Researcher: The surface this nanobody covers is a mostly helical patch on a carrier domain-containing protein from Bacillus, where hydrophobic side chains sit beside acidic ones.

The target sequence is: MLDTNNQFIEEKITQIVREVLETNDEINKQLELSELGMDSLASINLIVELEDAFDIVFNDNELLFENFSTIENIIKQIEKLQKNKINN

The starting nanobody is: DVQLVESGGGLVQPGGSLRLSCAASESILSRFAMAWYRQGPGEQRELVAVIFLGGSTMYADSVKGRFTISRDNAKNMVYLLMSNLRPEDTAVYYCNRGRNSPWGQGTQVTVSS

Computed backbone of the complex, before any changes:
């Protein structure tokens, strides 16, 4: 079901965020990642790693740091792109 | 089995310039974002620059204004133009799609007088 797939996606995103932030802490998916020290370099790393891990390509209009500001926003971006690839 | 080949490294004096090249045997460079990473002695590999498929570029603050990443789809190449090099830029430089994709051998850049 979609809930199991969403849980897998969330866990994968959370792992990438932890690696980028160099932390093992539990991260609330609605927390602004900037409050955990996500700076511009970390944000760039995050975007690159998401494209690699999920085999996706973000368009220029999707390369807004706001879209990657929380785990919840990242989930939305990934689901949107994966949905588009499945329909093709 | 190596699909990425970095080249253009060498020994330069502080303030010097180098252009690194990244070649691939397949069309990976024209279908995905590509990044340059570097790893200094005893350090972890760090992202330096990225060029996204749409052409947008982003840089680590430590190299912004000094390094320029570019892509030539006709030649299937990605480049890193490094200017005003400092001893702190000494590292093995790698191009890659991301940390979990296979790595090439890298190219050594040494900035020393």
């Amino acid at each position: 079901m979609l809930d199991t797939n969403n849980q897998f996606i969330e866990e994968k995103i959370t792992q990438i965020v932890r690696e980028v932030l160099e932390t093992n802490d539990e991260i609330n998916k609605q927390l602004e990642l900037s409050e955990l020290g996500m700076d511009s370099l970390a944000s760039i790393n995050l975007i690159v790693e998401l494209e690699d891990a999920f085999d996706i390509v973000f368009n220029d209009n999707e390369l807004l740091f706001e879209n990657f500001s929380t785990i919840e926003n990242i989930i939305k971006q990934i689901e949107k792109l994966q949905k588009n690839k499945i329909n093709n | 089995d190596v699909q990425l080949v970095e080249s253009g490294g060498g020994l330069v004096q502080p303030g010097g310039s180098l252009r690194l090249s990244c070649a691939a045997s397949e069309s990976i460079l024209s279908r995905f974002a590509m990044a340059w990473y570097r790893q200094g002695p005893g350090e972890q590999r760090e992202l330096v620059a990225v060029i996204f498929l749409g052409g947008s570029t982003m840089y680590a603050d430590s190299v912004k204004g000094r390094f320029t990443i570019s892509r030539d789809n006709a030649k299937n190449m990605v480049y890193l133009l490094m200017s005003n090099l400092r001893p702190e830029d000494t590292a093995v430089y790698y191009c890659n799609r991301g940390r979990n994709s296979p790595w090439g051998q890298g190219t050594q850049v040494t900035v020393s007088s």

Modeller: Numbering runs sequentially along each chain, not by an antibody scheme. Every structure and every shift in binding here is computed, with no measurement to confirm it.

Researcher: In the binder's CDR3, R97 forms salt bridges with the target's D52 and D55. Would R97Q disrupt binding?

Modeller: Yes, predicted binding is severely disrupted, and the mutant has no reliable pose. Glutamine can hydrogen-bond but carries no charge, so it probably cannot hold those aspartates.

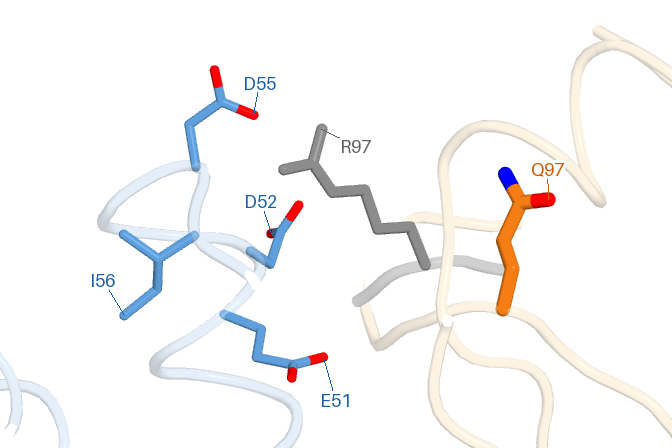
R97Q near target D52 and D55, with the old side chain gray, the new one orange and target residues blue. Here and below, any dashes link polar atoms that lie close in one sampled model; the discussion ignores those that don't recur across predictions.

Researcher: Besides R97's bridges, CDR3 has R99 resting against target E49 and bonding to it through the backbone, and S101 hydrogen-bonding to D52. How does R97L+R99H+S101F alter recognition?

Modeller: Predicted recognition worsens greatly, leaving no dependable placement. Stripping charged and polar groups from a loop facing acids is a plausible cause, though the swaps cannot be separated.

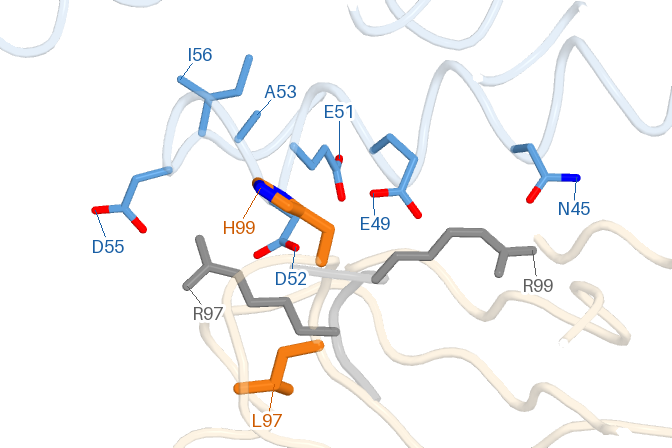
R97L and R99H on the incumbent's pose, near target E49, D52 and D55.

Researcher: R97K puts another base at the D52 and D55 bridges. Beneficial, detrimental or neutral?

Modeller: Strongly detrimental in the prediction, with no trustworthy pose. Charge alone seems insufficient. Arginine's longer reach and flat guanidinium group, which can donate several hydrogen bonds, probably matter too.

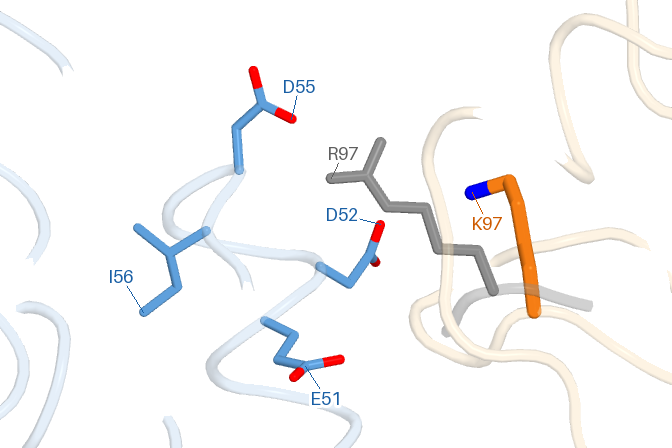
R97K near target D52 and D55.

Researcher: The binder's M58, in CDR2, lies against target I44 and F65. G98 grazes V48, E49 and D52, and S101 bonds to D52. Is M58D+G98S+S101E predicted to strengthen or weaken binding?

Modeller: To weaken it sharply, and the complex is left uncertain. One new carboxylate would face hydrophobic residues and another would approach D52. Either could be costly.

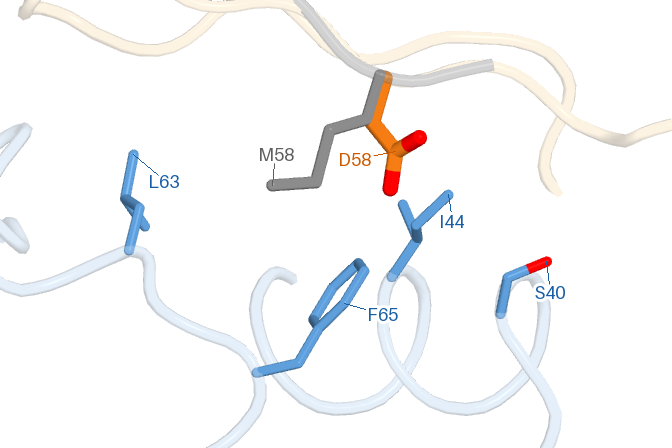
M58D on the incumbent's pose, near target I44, L63 and F65.

Researcher: The binder's F52, in CDR2, presses on target I47, E51 and L63, while R97 and R99 hold the acids. Before I order F52I+R97F+R99Q, does it hurt binding?

Modeller: Yes, predicted binding suffers badly, and no convincing pose emerges. Losing R97 might suffice, judging by its single swaps, so this says little about the other changes.

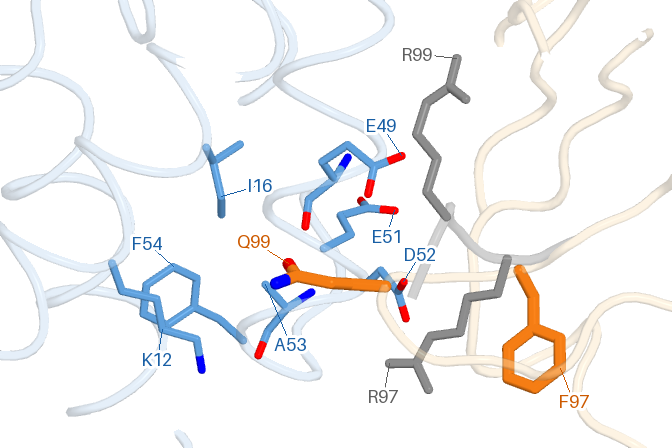
R99Q and R97F on the incumbent's pose, near target E49, E51 and D52.

Researcher: G54 in CDR2 only brushes target D60. Would G54Y disrupt binding?

Modeller: No, it enhances predicted binding, and this mutant becomes the incumbent. The tyrosine lies against target V57 and N59. Its ring probably covers loop surface that glycine, lacking a side chain, leaves exposed.

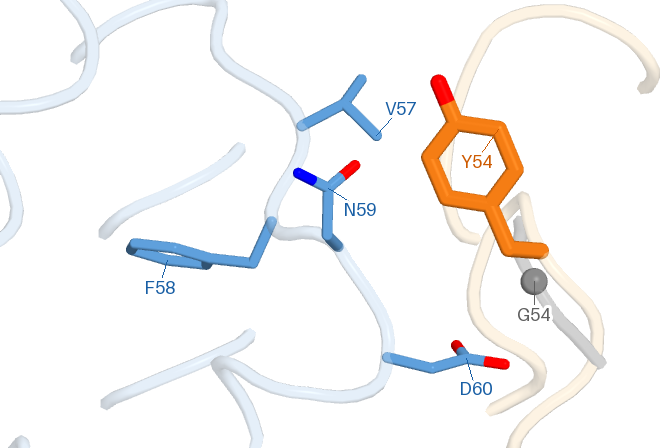
G54Y beside target V57, F58, N59 and D60.

Researcher: How does F52V alter recognition, given that the binder's phenylalanine meets I47, E51 and L63?

Modeller: Modelled recognition becomes far worse, with no settled pose. Valine is hydrophobic but probably too small to span the space between the target's helix and L63.

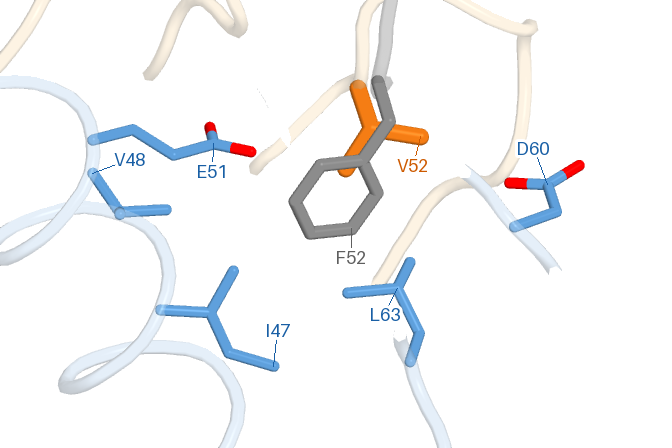
F52V near target I47, V48, E51 and L63.

Researcher: R31 in CDR1 makes only glancing contact with target V57. Which label fits R31K?

Modeller: Neutral, by prediction, so the incumbent keeps arginine. Lysine skims V57 just as lightly, which suggests this position is peripheral.

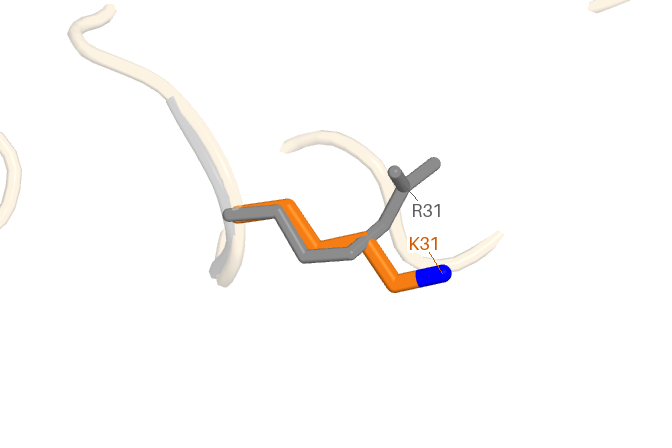
R31K, with no target residue close enough to be drawn.

Researcher: The binder's A33, in CDR1, grazes target E51. In CDR2, V50 contacts V48, and Y54 covers V57 and N59. Does A33Y+V50M+Y54K strengthen or weaken binding?

Modeller: It is predicted to weaken it greatly, without a credible pose. Larger side chains at 33 and 50 may crowd the helix, and the helpful tyrosine is gone, but I cannot apportion the loss.

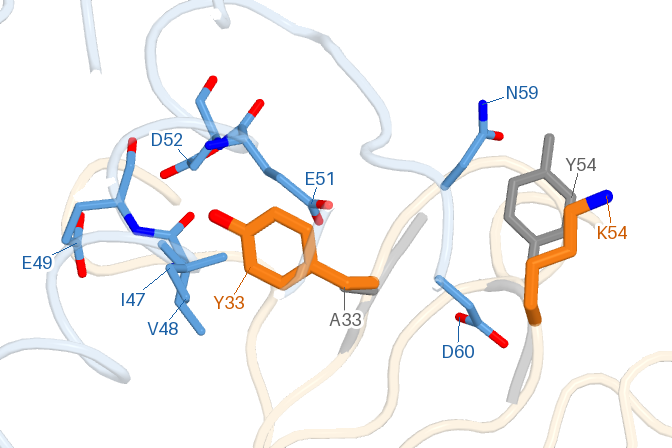
Y54K and A33Y on the incumbent's pose, near target E51, N59 and D60.

Researcher: L53 in CDR2 leans on target V57. Before L53V goes on the order sheet, does it hurt?

Modeller: No, it is predicted to help, and it joins Y54 in the incumbent. Valine still touches V57, so the contacts don't explain the gain. A more compact side chain may simply fit better.

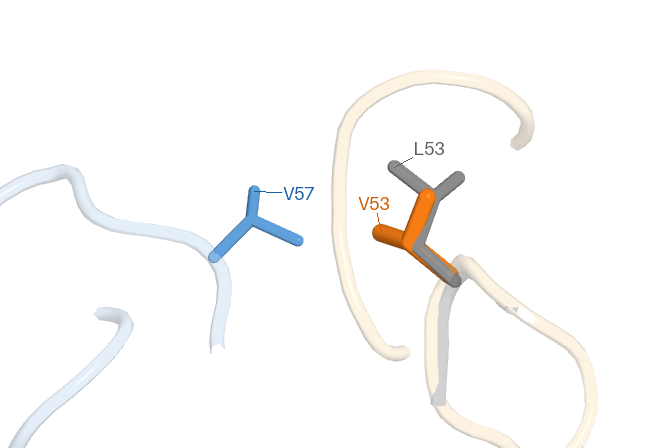
L53V beside target V57.

Researcher: S56 in CDR2 hydrogen-bonds to target D60, R97 bridges D52 and D55, and N100 now only skirts E19, E49 and D52. Would S56K+R97Y+N100H disrupt binding?

Modeller: Yes, heavily in the prediction, and the binder cannot be placed with confidence. Removal of R97 is again the likeliest cause, and it could mask whatever the other swaps do.

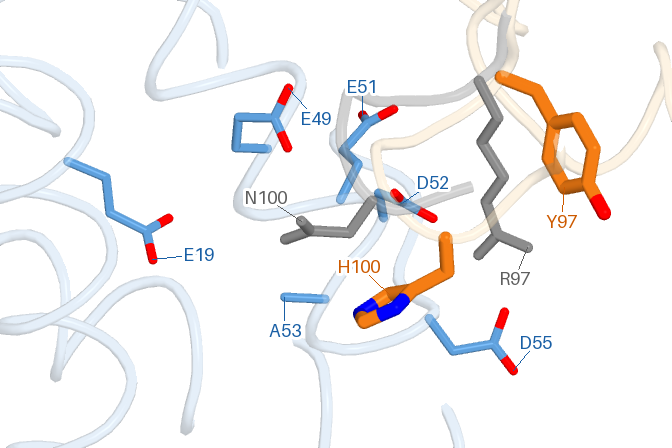
R97Y and N100H on the incumbent's pose, near target E49, D52 and D55.

Researcher: F32 in CDR1 brushes target D55, G98 sits lightly by V48, E49 and D52, and R99 holds E49. How does F32I+G98Y+R99Y alter recognition?

Modeller: It deteriorates markedly in the model, and no reliable pose remains. The tyrosines may be too bulky so near the helix, and a positive charge by E49 is lost, though no swap is isolated.

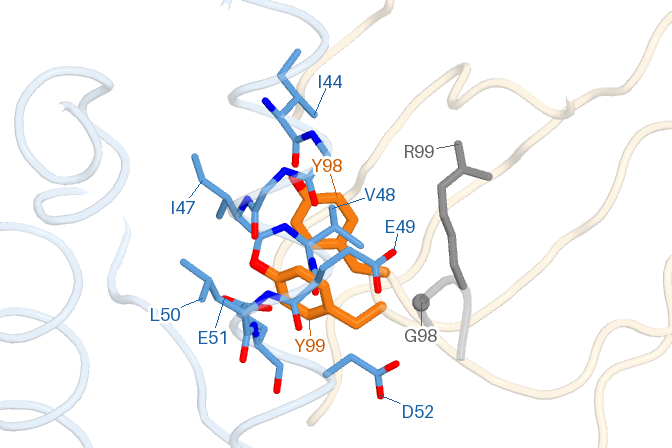
R99Y and G98Y on the incumbent's pose, near target V48, E49 and D52.

Researcher: F32 and N100 have only those faint contacts, while S101 bonds to target D52. What label goes on F32L+N100S+S101N?

Modeller: Detrimental, as computed. S100 gains a hydrogen bond to D52, but neither L32 nor N101 keeps steady contact, and the binder's framework L47 loses target V48. The new bond apparently fails to offset the losses.

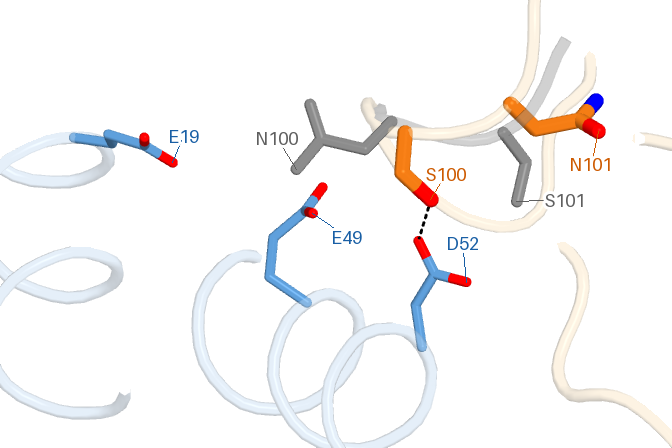
N100S and S101N near target E19, E49 and D52.

Researcher: L29 in CDR1 has no lasting target contact, S56 bonds to D60, and G98 just brushes the helix. Is L29V+S56K+G98S expected to strengthen or weaken binding?

Modeller: It is predicted to strengthen it, and the incumbent takes all three swaps. V29 still makes no steady contact. K56 rests on target D60 and L63, with a backbone hydrogen bond to D60, and S98 nestles against D52 and bonds to it.

Elsewhere, the binder's F52 gains V48 and M58 gains L63, while L47 loses V48, R97 its D55 bridge and S101 its D52 bond. Lysine's long chain and serine's small hydroxyl plausibly suit these sites, but no swap earns the credit alone. S56K and G98S each appear in an earlier losing mutant, so a poor combination can contain a tolerable swap.

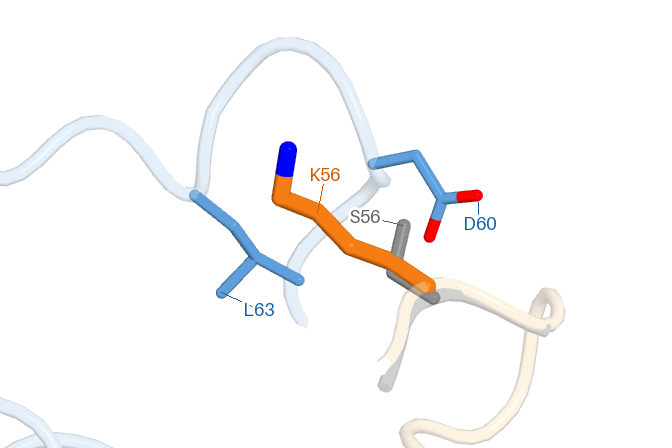
S56K beside target D60 and L63.

Researcher: The binder's F52 now touches I47, V48, E51 and L63. If I order F52I alone, does binding suffer?

Modeller: Yes, predicted binding falls steeply, and the pose is undetermined. Together with the valine result, this suggests the site needs a broad ring that shorter, branched side chains cannot replace.

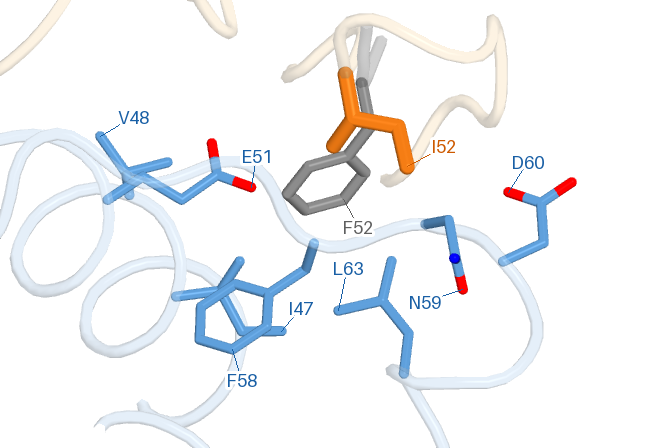
F52I near target I47, V48, E51 and L63.

Researcher: The binder's V53 sits against target V57. Would V53I disrupt binding?

Modeller: Yes, predicted binding drops. Isoleucine keeps the V57 contact, but K56 loses its backbone bond to D60. Both leucine and isoleucine trail valine here, so extra bulk may nudge CDR2 out of its best fit.

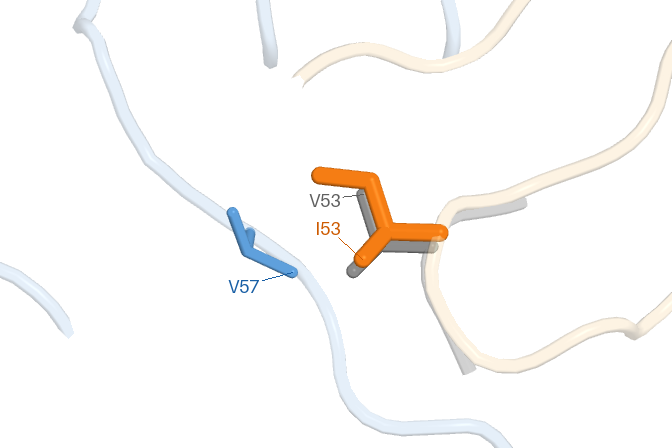
V53I beside target V57.

Researcher: G55 in CDR2 is just within reach of target D60. How does G55P alter recognition?

Modeller: Recognition worsens in the prediction. Proline scarcely meets D60 either, and neighbouring K56 stops resting against it. The rigid ring probably restricts a backbone shape that glycine allows.

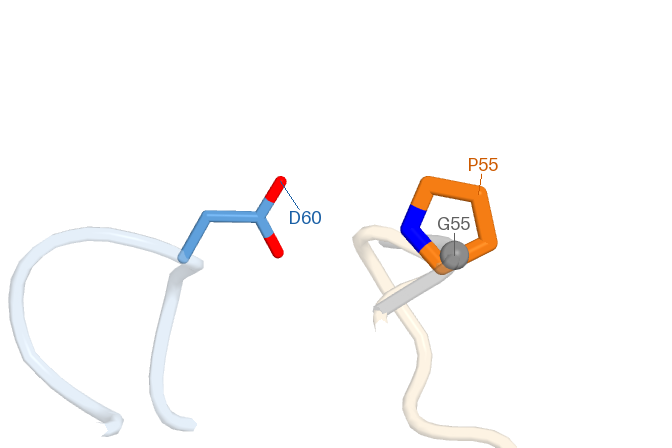
G55P near target D60.

Researcher: The binder's A33 has only its slight contact with target E51. Is A33N beneficial, detrimental or neutral?

Modeller: Very detrimental, by prediction. Asparagine hydrogen-bonds to E51 and R99 gains a salt bridge with E49, yet the binder's F52 loses V48. The contacts hardly explain so large a drop. Crowding, or burial of a polar group, may outweigh the added bonds.

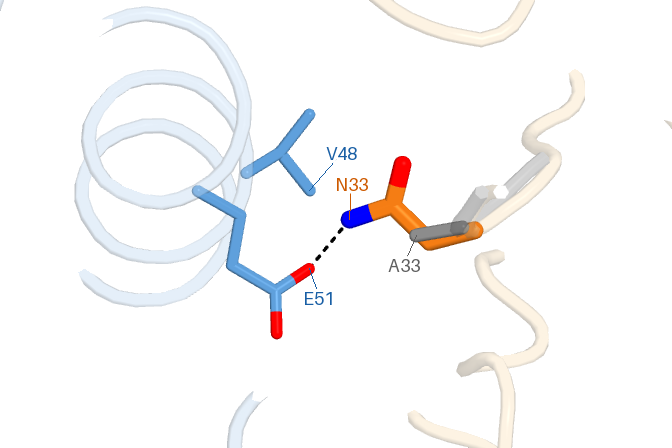
A33N near target V48 and E51.

Researcher: The binder's R99 now hydrogen-bonds to target N45 as well as holding E49. Does R99K strengthen or weaken binding?

Modeller: Neither; predicted binding stays about the same, and the incumbent stands. Lysine lacks the N45 bond but keeps the backbone bond and packing at E49. Unlike position 97, this one seems to accept either base.

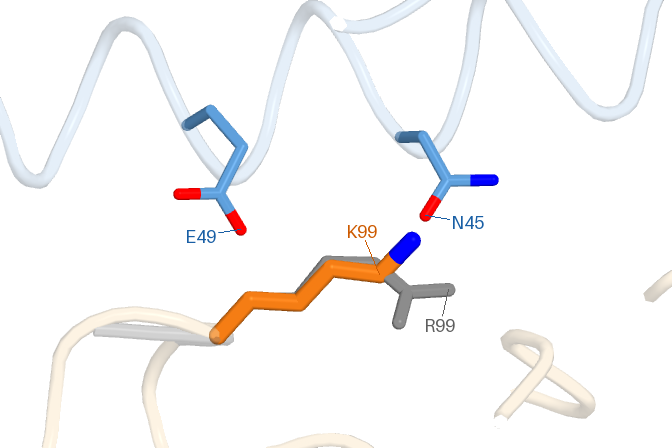
R99K near target N45 and E49.

Researcher: Which design is best overall?

Modeller: The incumbent carrying L29V+L53V+G54Y+S56K+G98S. Its predicted binding is far better than the starting design's, and its interface is modelled with confidence.

Its sequence is: DVQLVESGGGLVQPGGSLRLSCAASESIVSRFAMAWYRQGPGEQRELVAVIFVYGKTMYADSVKGRFTISRDNAKNMVYLLMSNLRPEDTAVYYCNRSRNSPWGQGTQVTVSS

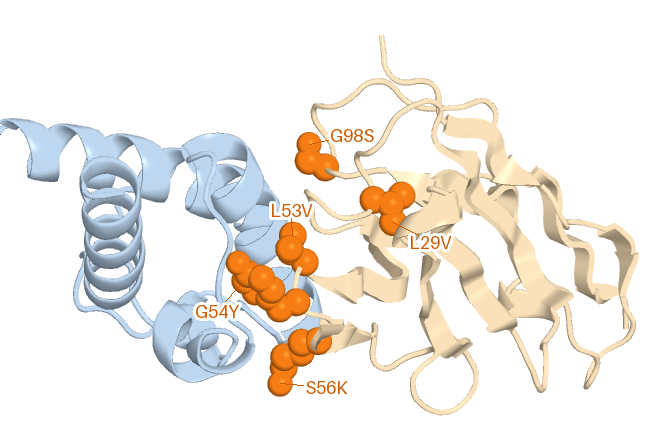
The whole final complex, with the target pale blue, the binder pale orange and side chains that differ from the start as orange spheres.

Researcher: What does this target want from a binder?

Modeller: The predictions favor hydrophobic cover beside a precise grip on the acids. On the hydrophobic side, the binder's F52 spans target I47, V48, E51 and L63, and appears to need its ring. Around it, L47 covers L41, I44 and N45, V50 meets V48, and M58 meets I44, L63 and F65, though those three are never varied alone.

Along the target's loop, they favor a compact valine at binder position 53 against V57, tyrosine at 54 over V57, F58 and N59, and flexible glycine at 55. K56 fits against D60 and L63. For the acids, they favor arginine specifically at 97, bridging D52, and arginine or lysine at 99 by E49. S98 adds a bond to D52, though its support, like K56's, comes from a combined mutant.

They argue against replacing R97, shrinking F52, stiffening position 55 or enlarging A33, and less directly against acids at 58 and 101 or bulky rings at 98 and 99. An added hydrogen bond is no guarantee of better predicted binding when the surrounding packing loosens.